The binder covered a surface of the target, a DUF4494 domain-containing protein, where helices lay beside strands. The helices offered nonpolar side chains among aspartates and lysines, and the strands added a tryptophan and an asparagine. The 66-residue minibinder met this surface mainly through its helices 1 and 3.

Target sequence: MNNFAEIIWVNTYRKVTYYTVAVNDGIALFDAFVDKHTDENKEKLKHILAWIKVIGDKIGAQEQYFRNEAETAHASALPPQGVNKEPVYVEYNEETGTEENKPNNLRLYCLRANEYVVFLFNGDIKTAEKAQECENVRSHFKMANKLTELIDVAFQNKEIRWINDYTEIEVDDDFLLQWD

Starting design and first lead: MTVVYRLAAIAAESGDEDFIEKADELLSKAKEPGISEKERREALSELFDYVIDYFLNSDFSLFRRR

Modelled complex:
């Protein structure tokens, strides 16, 4: 069975341009991620979306904000991880009138191609320490790693090309990532 | 269909008429005949930013509970 993916522009912020992919004519991965988590994981999703905005608009795609889930040429994850800690977000507690730190086990897998360009894939709630051991995220983690390998090769082959001083990408019309 | 259409549709399920009106206005900019690809992306970025900011500052669960 032949698989294919189309690269889709998501948004251009001041510092970062975000892309996603649609696999086999399916819903774009980032859209599917947002659709799934808007209700039941709303605050965790908002935390990731706020990071996407602040990275895109203010700080750029610096390596320190992209958790490396595996070795070189493997996908990263959002939200960013602090030293020795699970990601946390702040939530206002209306009953106490205070802000509380909450853990965020929702993961969005992505490729940081450089400080200006990020590809957003999919993800889910991570219930185990290793993504490959977690039923919820394992398929998303494997897909993100596969897409990362394909995108790296496509850059090497000039099927994906850097434009505008490495801040955006260009592909020929009808270009598709392809694999077996 | 672009990613921004999908996100706008999700937020529109809130039933907030002011949001829907503004999102439609921004989307109409992106569909204007004769605009360049650069102009289209700029309009879609404005829509995306508005939708994300709306989502970050809203509680969609209140709409579903009404």
């Amino acid at each position: 069975m032949n698989n294919f993916a189309e690269i889709i522009w998501v948004n251009t912020y001041r510092k970062v341009t975000y892309y996603t992919v649609a696999v086999n004519d399916g819903i774009a991965l980032f859209d599917a991620f947002v659709d799934k988590h808007t209700d039941e994981n709303k605050e965790k999703l908002k935390h990731i979306l706020a990071w996407i905005k602040v990275i895109g608009d203010k700080i750029g795609a610096q390596e320190q904000y992209f958790r490396n889930e595996a070795e070189t040429a493997h996908a990263s994850a959002l939200p960013p991880q602090g030293v020795n800690k699970e990601p946390v977000y702040v939530e206002y507690n209306e009953e106490t009138g205070t802000e509380e730190n909450k853990p965020n086990n929702l993961r969005l897998y992505c490729l940081r191609a450089n400080e200006y360009v990020v590809f957003l894939f999919n993800g889910d709630i991570k219930t185990a320490e290793k993504a490959q051991e977690c039923e919820n995220v394992r398929s998303h983690f494997k897909m993100a790693n596969k897409l990362t390998e394909l995108i790296d090769v496509a850059f090497q082959n000039k099927e994906i090309r850097w434009i505008n001083d490495y801040t955006e990408i260009e592909v020929d019309d009808d270009f598709l990532l392809q694999w077996d | 269909m672009t990613v921004v259409y999908r996100l706008a549709a999700i937020a529109a399920e809130s039933g907030d008429e002011d949001f829907i009106e503004k999102a439609d206005e921004l989307l109409s900019k992106a569909k204007e005949p004769g605009i360049s690809e650069k102009e289209r992306r700029e309009a879609l970025s404005e829509l995306f930013d508005y939708v994300i900011d709306y989502f970050l500052n809203s509680d969609f669960s209140l709409f579903r509970r009404r």

All structures and outcomes here were computed rather than measured, and real binding may differ.

## Variant 1

Binder helix 3 took D to Y at position 53 and F to Q at position 55. D53 had formed a salt bridge with target K53, and F55 had nestled among target T38, K42, L45, K46 and L49. For this variant, predicted affinity fell sharply relative to the starting design. The binder could not be placed reliably, leaving no contacts to explain the drop.

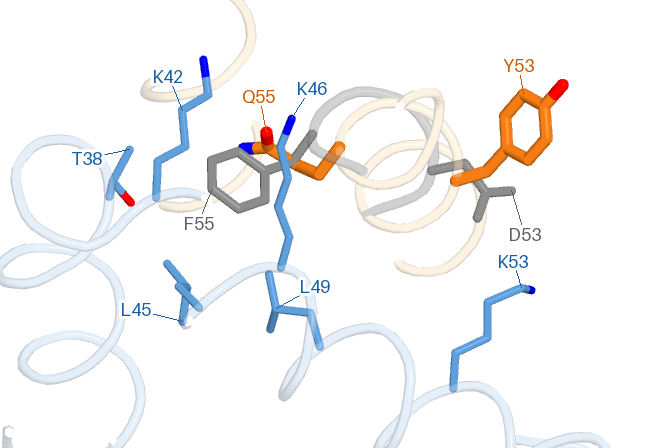
D53Y and F55Q with target T38, K42, L45, K46, L49 and K53, showing old side chains in gray, new ones in orange and target residues in blue. These views use one predicted model apiece and draw its polar contacts as dashes; the description keeps to bonds found in a majority of the models.

## Variant 2

The substitutions were L to S at position 7, which had rested against target V34, and D to E at position 53, the partner of target K53. Under this pair, modelled affinity moved downward. E53 kept the salt bridge while S7 made no lasting contact, suggesting that the cost lay in lost nonpolar packing from helix 1.

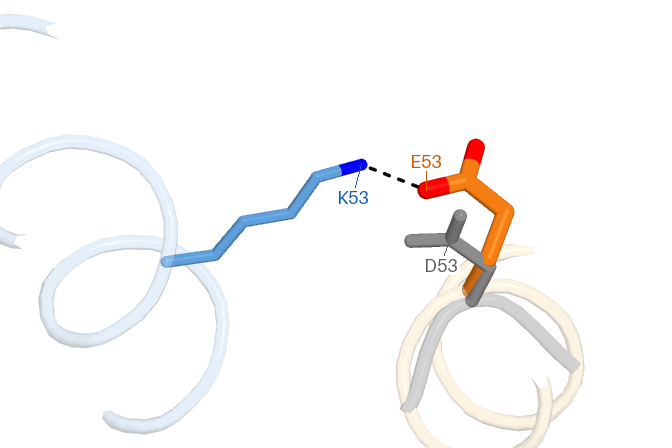
D53E beside target K53.

## Variant 3

T to S at position 2 changed a loop residue that had grazed target D31, and L to F at position 44 changed a helix 3 residue lying against target W9. Seemingly, the variant's predicted affinity was higher than the starting design's, and it became the current lead, carrying both substitutions forward. Both new residues kept the same partners, while binder I52 lost contact with target L49. An aromatic ring may suit the flat tryptophan better than leucine does, though neither change was tested alone.

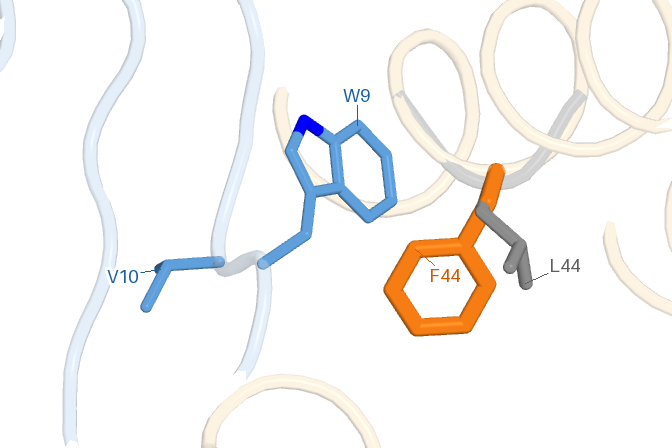
L44F with target W9 and V10.

## Variant 4

L to N at position 7 came with F to S at position 55. L7 had touched target V34, and F55 had occupied the helical patch from target T38 to L49. Following these substitutions, the target was expected to be bound far worse than by the current lead. N7 only brushed target D31 and S55 target K46, and the binder shifted, parting its V3 from target V34. The polar replacements probably could not supply the packing of two hydrophobic side chains.

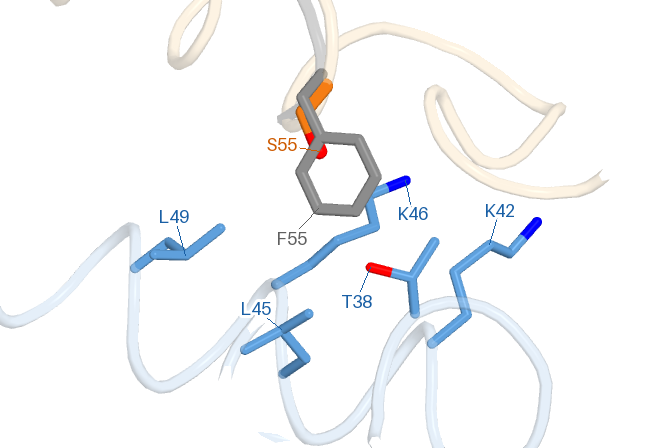
F55S with target T38, K42, L45, K46 and L49.

## Variant 5

This variant combined F to A at position 55, in the same patch, with S to H at position 58, a loop residue that had skimmed target K42 and K46. Its predicted affinity fell relative to the current lead. H58 made a backbone hydrogen bond with target K46, but A55 hardly reached that lysine and lost the other partners. A methyl group was likely too small to replace the ring.

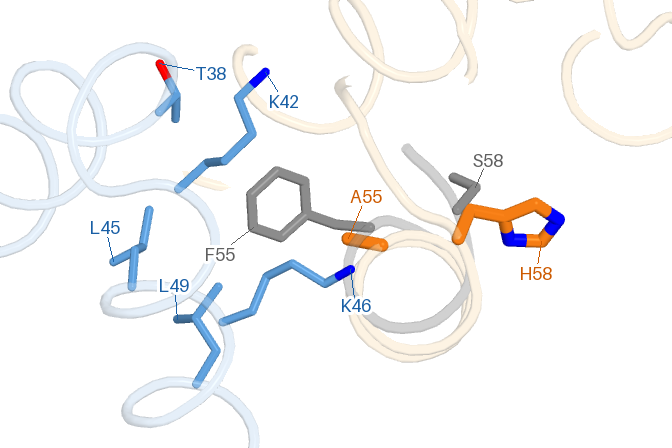
F55A and S58H with target T38, K42, L45, K46 and L49.

## Variant 6

M to Q at position 1 accompanied F to H at position 55. The terminal M1 had lightly touched target I27 and D31, while F55 had sat in its patch. Under these changes, computed affinity moved steeply downward. Q1 grazed only target D31, and H55 only target K46. Histidine is aromatic but smaller and more polar than phenylalanine, and may fit poorly among leucines and the carbon chains of lysines.

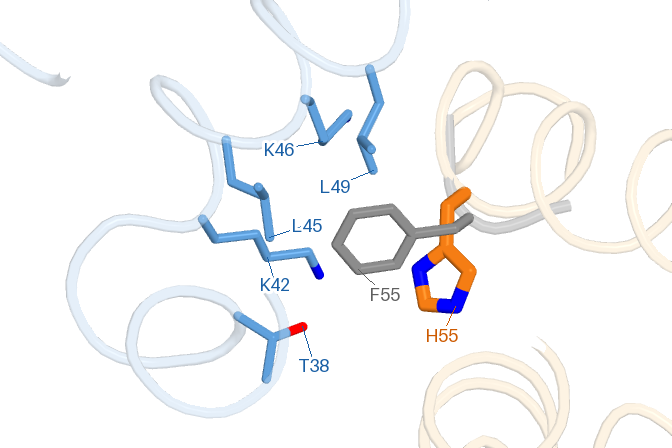
F55H with target T38, K42, L45, K46 and L49.

## Variant 7

F to Q at position 55, facing the helical patch, was paired with S to W at position 61, a loop site with no regular partner. Predicted affinity appeared much lower than the current lead's. Q55 just reached target K46, and W61 brushed target V90 and E99. The binder moved, setting its F60 against target H47 and Y89 and its L62 against target A50. These loop contacts apparently could not make up for losing F55.

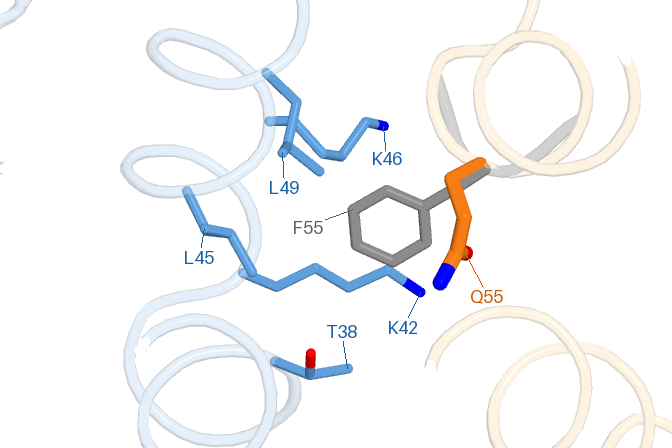
F55Q with target T38, K42, L45, K46 and L49.

## Variant 8

The binder took L to W at position 56 and S to Y at position 58. L56, in helix 3, had lain against target K46, L49 and A50, with a backbone hydrogen bond to K46, and S58 had skimmed target K42 and K46. Following these substitutions, predicted binding was far worse than for the current lead. No dependable arrangement of the complex emerged, so crowding by two bulky rings was only a guess at the cause.

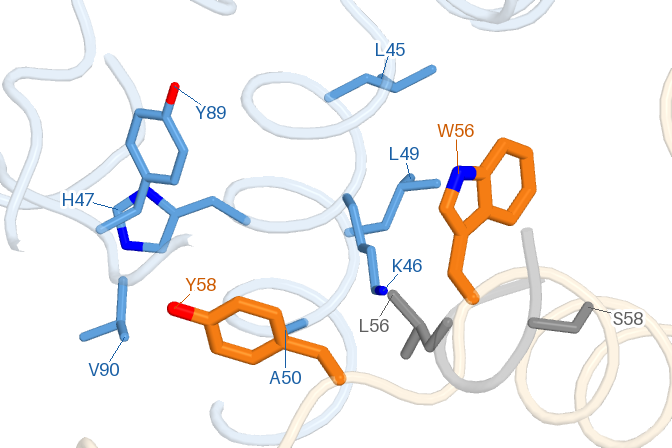
L56W and S58Y with target L45, K46, H47, L49, A50, Y89 and V90.

## Variant 9

S to G at position 2 was joined by S to G at position 45. S2 had grazed target D31, and S45, in helix 3, had hydrogen-bonded to target N11. For this variant, modelled affinity fell far below the current lead's. G2 still grazed target D31, but G45 lost the hydrogen bond and only brushed target W9 and N11. That loss, or glycine's tendency to loosen helices, may have outweighed a new salt bridge from binder R6 to target D39.

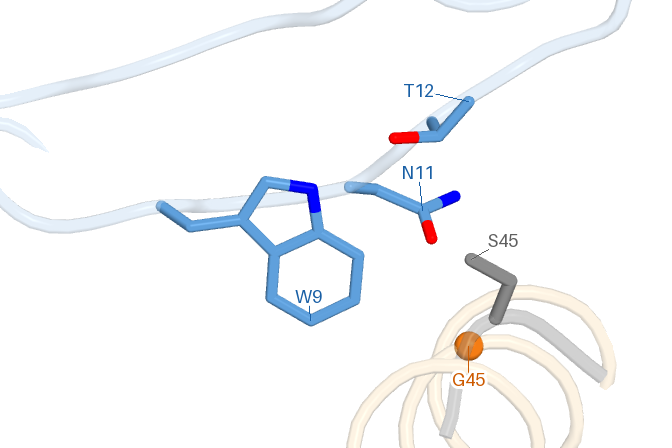
S45G with target W9, N11 and T12.

## Variant 10

D to Y at position 53 replaced the partner of target K53, and F to L at position 55 replaced the ring in the helical patch. Under this pair, predicted affinity moved sharply downward. Y53 found no stable partner, and L55 made only glancing contact with target K46 and L49. Among other changes, binder V3 traded target D31 and V34 for V10. Hydrophobicity alone may be insufficient at position 55, although the lost salt bridge could share the blame.

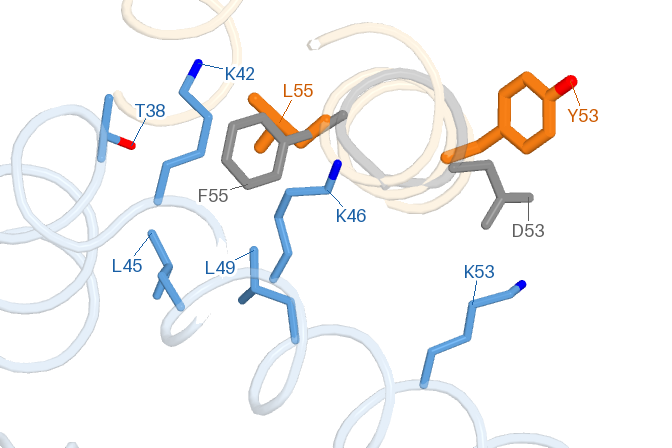
D53Y and F55L with target T38, K42, L45, K46, L49 and K53.

## Variant 11

Helix 1 took V to A at position 3 and I to A at position 10. V3 had contacted target F30 and V34, with a backbone hydrogen bond to D31, and I10 had leaned on target T38. Computed affinity was seemingly higher, and this variant became the current lead, with both alanines carried forward.

A3 kept the old contacts and also nestled against target D31, whereas A10 scarcely reached target T38. Binder R6 gained contact with target T38 and a salt bridge to D39, and binder L7 reached target L49, though F55 lost target L45. Smaller, helix-favoring side chains may have let helix 1 settle closer, but their separate effects were unknown.

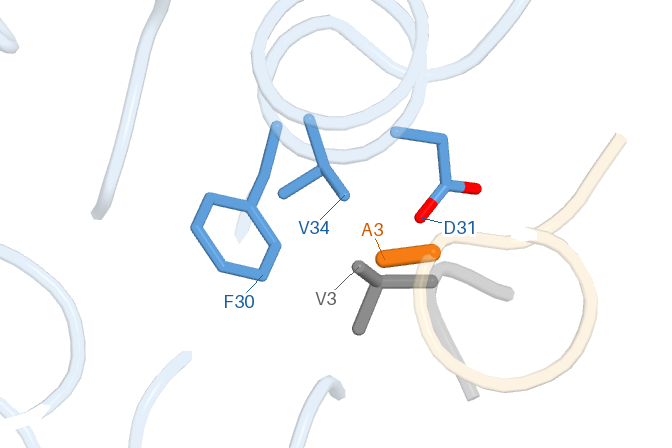
V3A with target F30, D31 and V34.

## Variant 12

L to R at position 56 came with R to L at position 64. L56 had covered target K46, L49 and A50, while the loop residue R64 had no lasting partner. Following the pair, the target was predicted to be bound worse than by the current lead. R56 kept the same neighbors and L64 stayed free, while binder D53 added packing against target K53 and binder L7 lost target L49. A positive charge may be unwelcome on this nonpolar spot flanked by lysines.

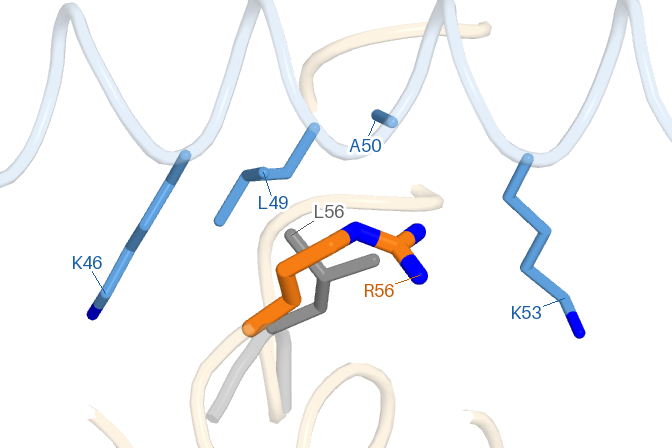
L56R with target K46, L49, A50 and K53.

## Variant 13

The substitutions were D to E at position 53, which had bridged to target K53, and S to T at position 58, which had brushed target K46. For this variant, predicted affinity stayed about level, and the current lead was retained. E53 preserved the salt bridge, T58 made a backbone hydrogen bond with target K46, and binder D59 came near the like-charged target E94. The added bond and the repulsion may have cancelled, or both may have been minor.

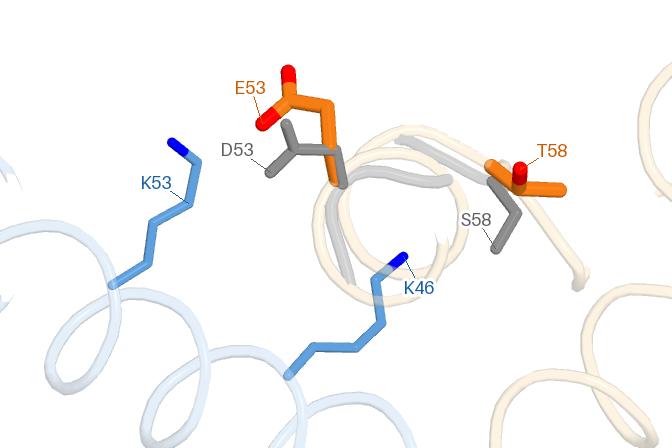
D53E and S58T with target K46 and K53.

## Variant 14

A to E at position 9, a helix 1 site without a regular partner, accompanied D to E at position 53, opposite target K53. Under these substitutions, modelled affinity hardly moved, and neither was kept. E9 did not engage the target, and E53 again held the salt bridge, suggesting that either acidic side chain could serve.

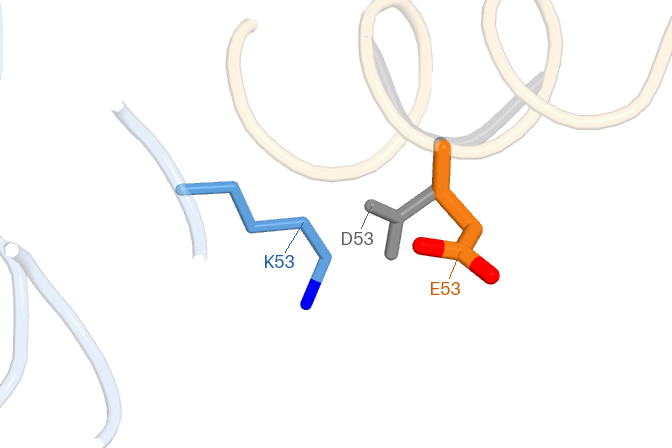
D53E with target K53.

## Variant 15

The binder's tail took L to G at position 62 and R to P at position 64, where neither old residue had consistently touched the target. Predicted affinity seemed about the same as that of the current lead, which stayed in place. G62 skimmed target H47, Y89 and V90, and P64 rested on target V88. These peripheral contacts apparently added little.

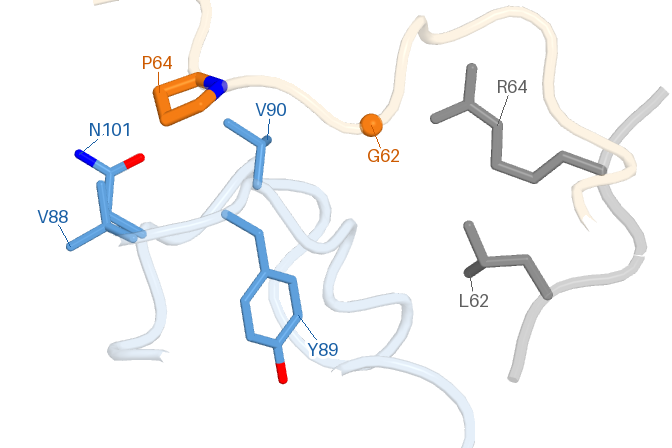
L62G and R64P with target V88, Y89, V90 and N101, with the old binder overlaid on the new pose.

## The resulting design

Variant 11 was the best design overall by predicted affinity, differing from the start by T2S, V3A, I10A and L44F.

Final sequence: MSAVYRLAAAAAESGDEDFIEKADELLSKAKEPGISEKERREAFSELFDYVIDYFLNSDFSLFRRR

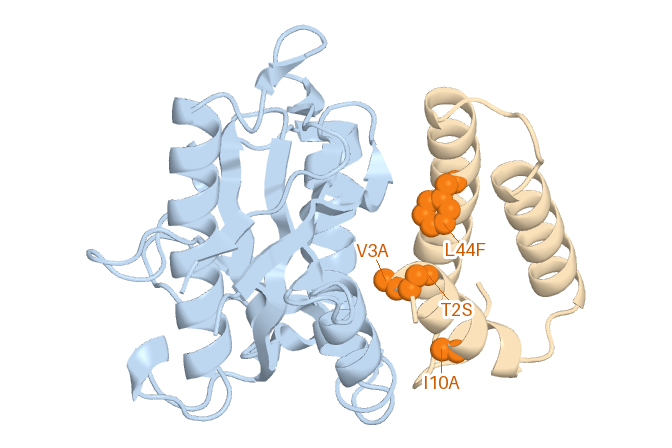
The final complex, with the target in pale blue, the binder in pale orange and side chains that differ from the start as orange spheres.

The predictions favored hydrophobic anchors on binder helix 3: F55 among target T38, K42, K46 and L49, and L56 on target K46, L49 and A50. Over the strands, binder F44 and R41 lay on target W9 and binder F48 on target V10, N11 and Y13, though R41 and F48 were never varied. The favored polar contacts were hydrogen bonds to target N11, from S45 and the unvaried D49, and an acidic residue at position 53 facing target K53. On helix 1, the predictions preferred alanines at positions 3 and 10 together, a nonpolar L7 against target V34 and L49, and room for R6 to pair with target D35 and D39.

Since substitutions always came in pairs, what to avoid was inferred. Predicted affinity dropped in variants with a smaller or more polar residue at binder position 55, tryptophan or arginine at 56, a polar residue at 7, glycine at 45 or tyrosine at 53.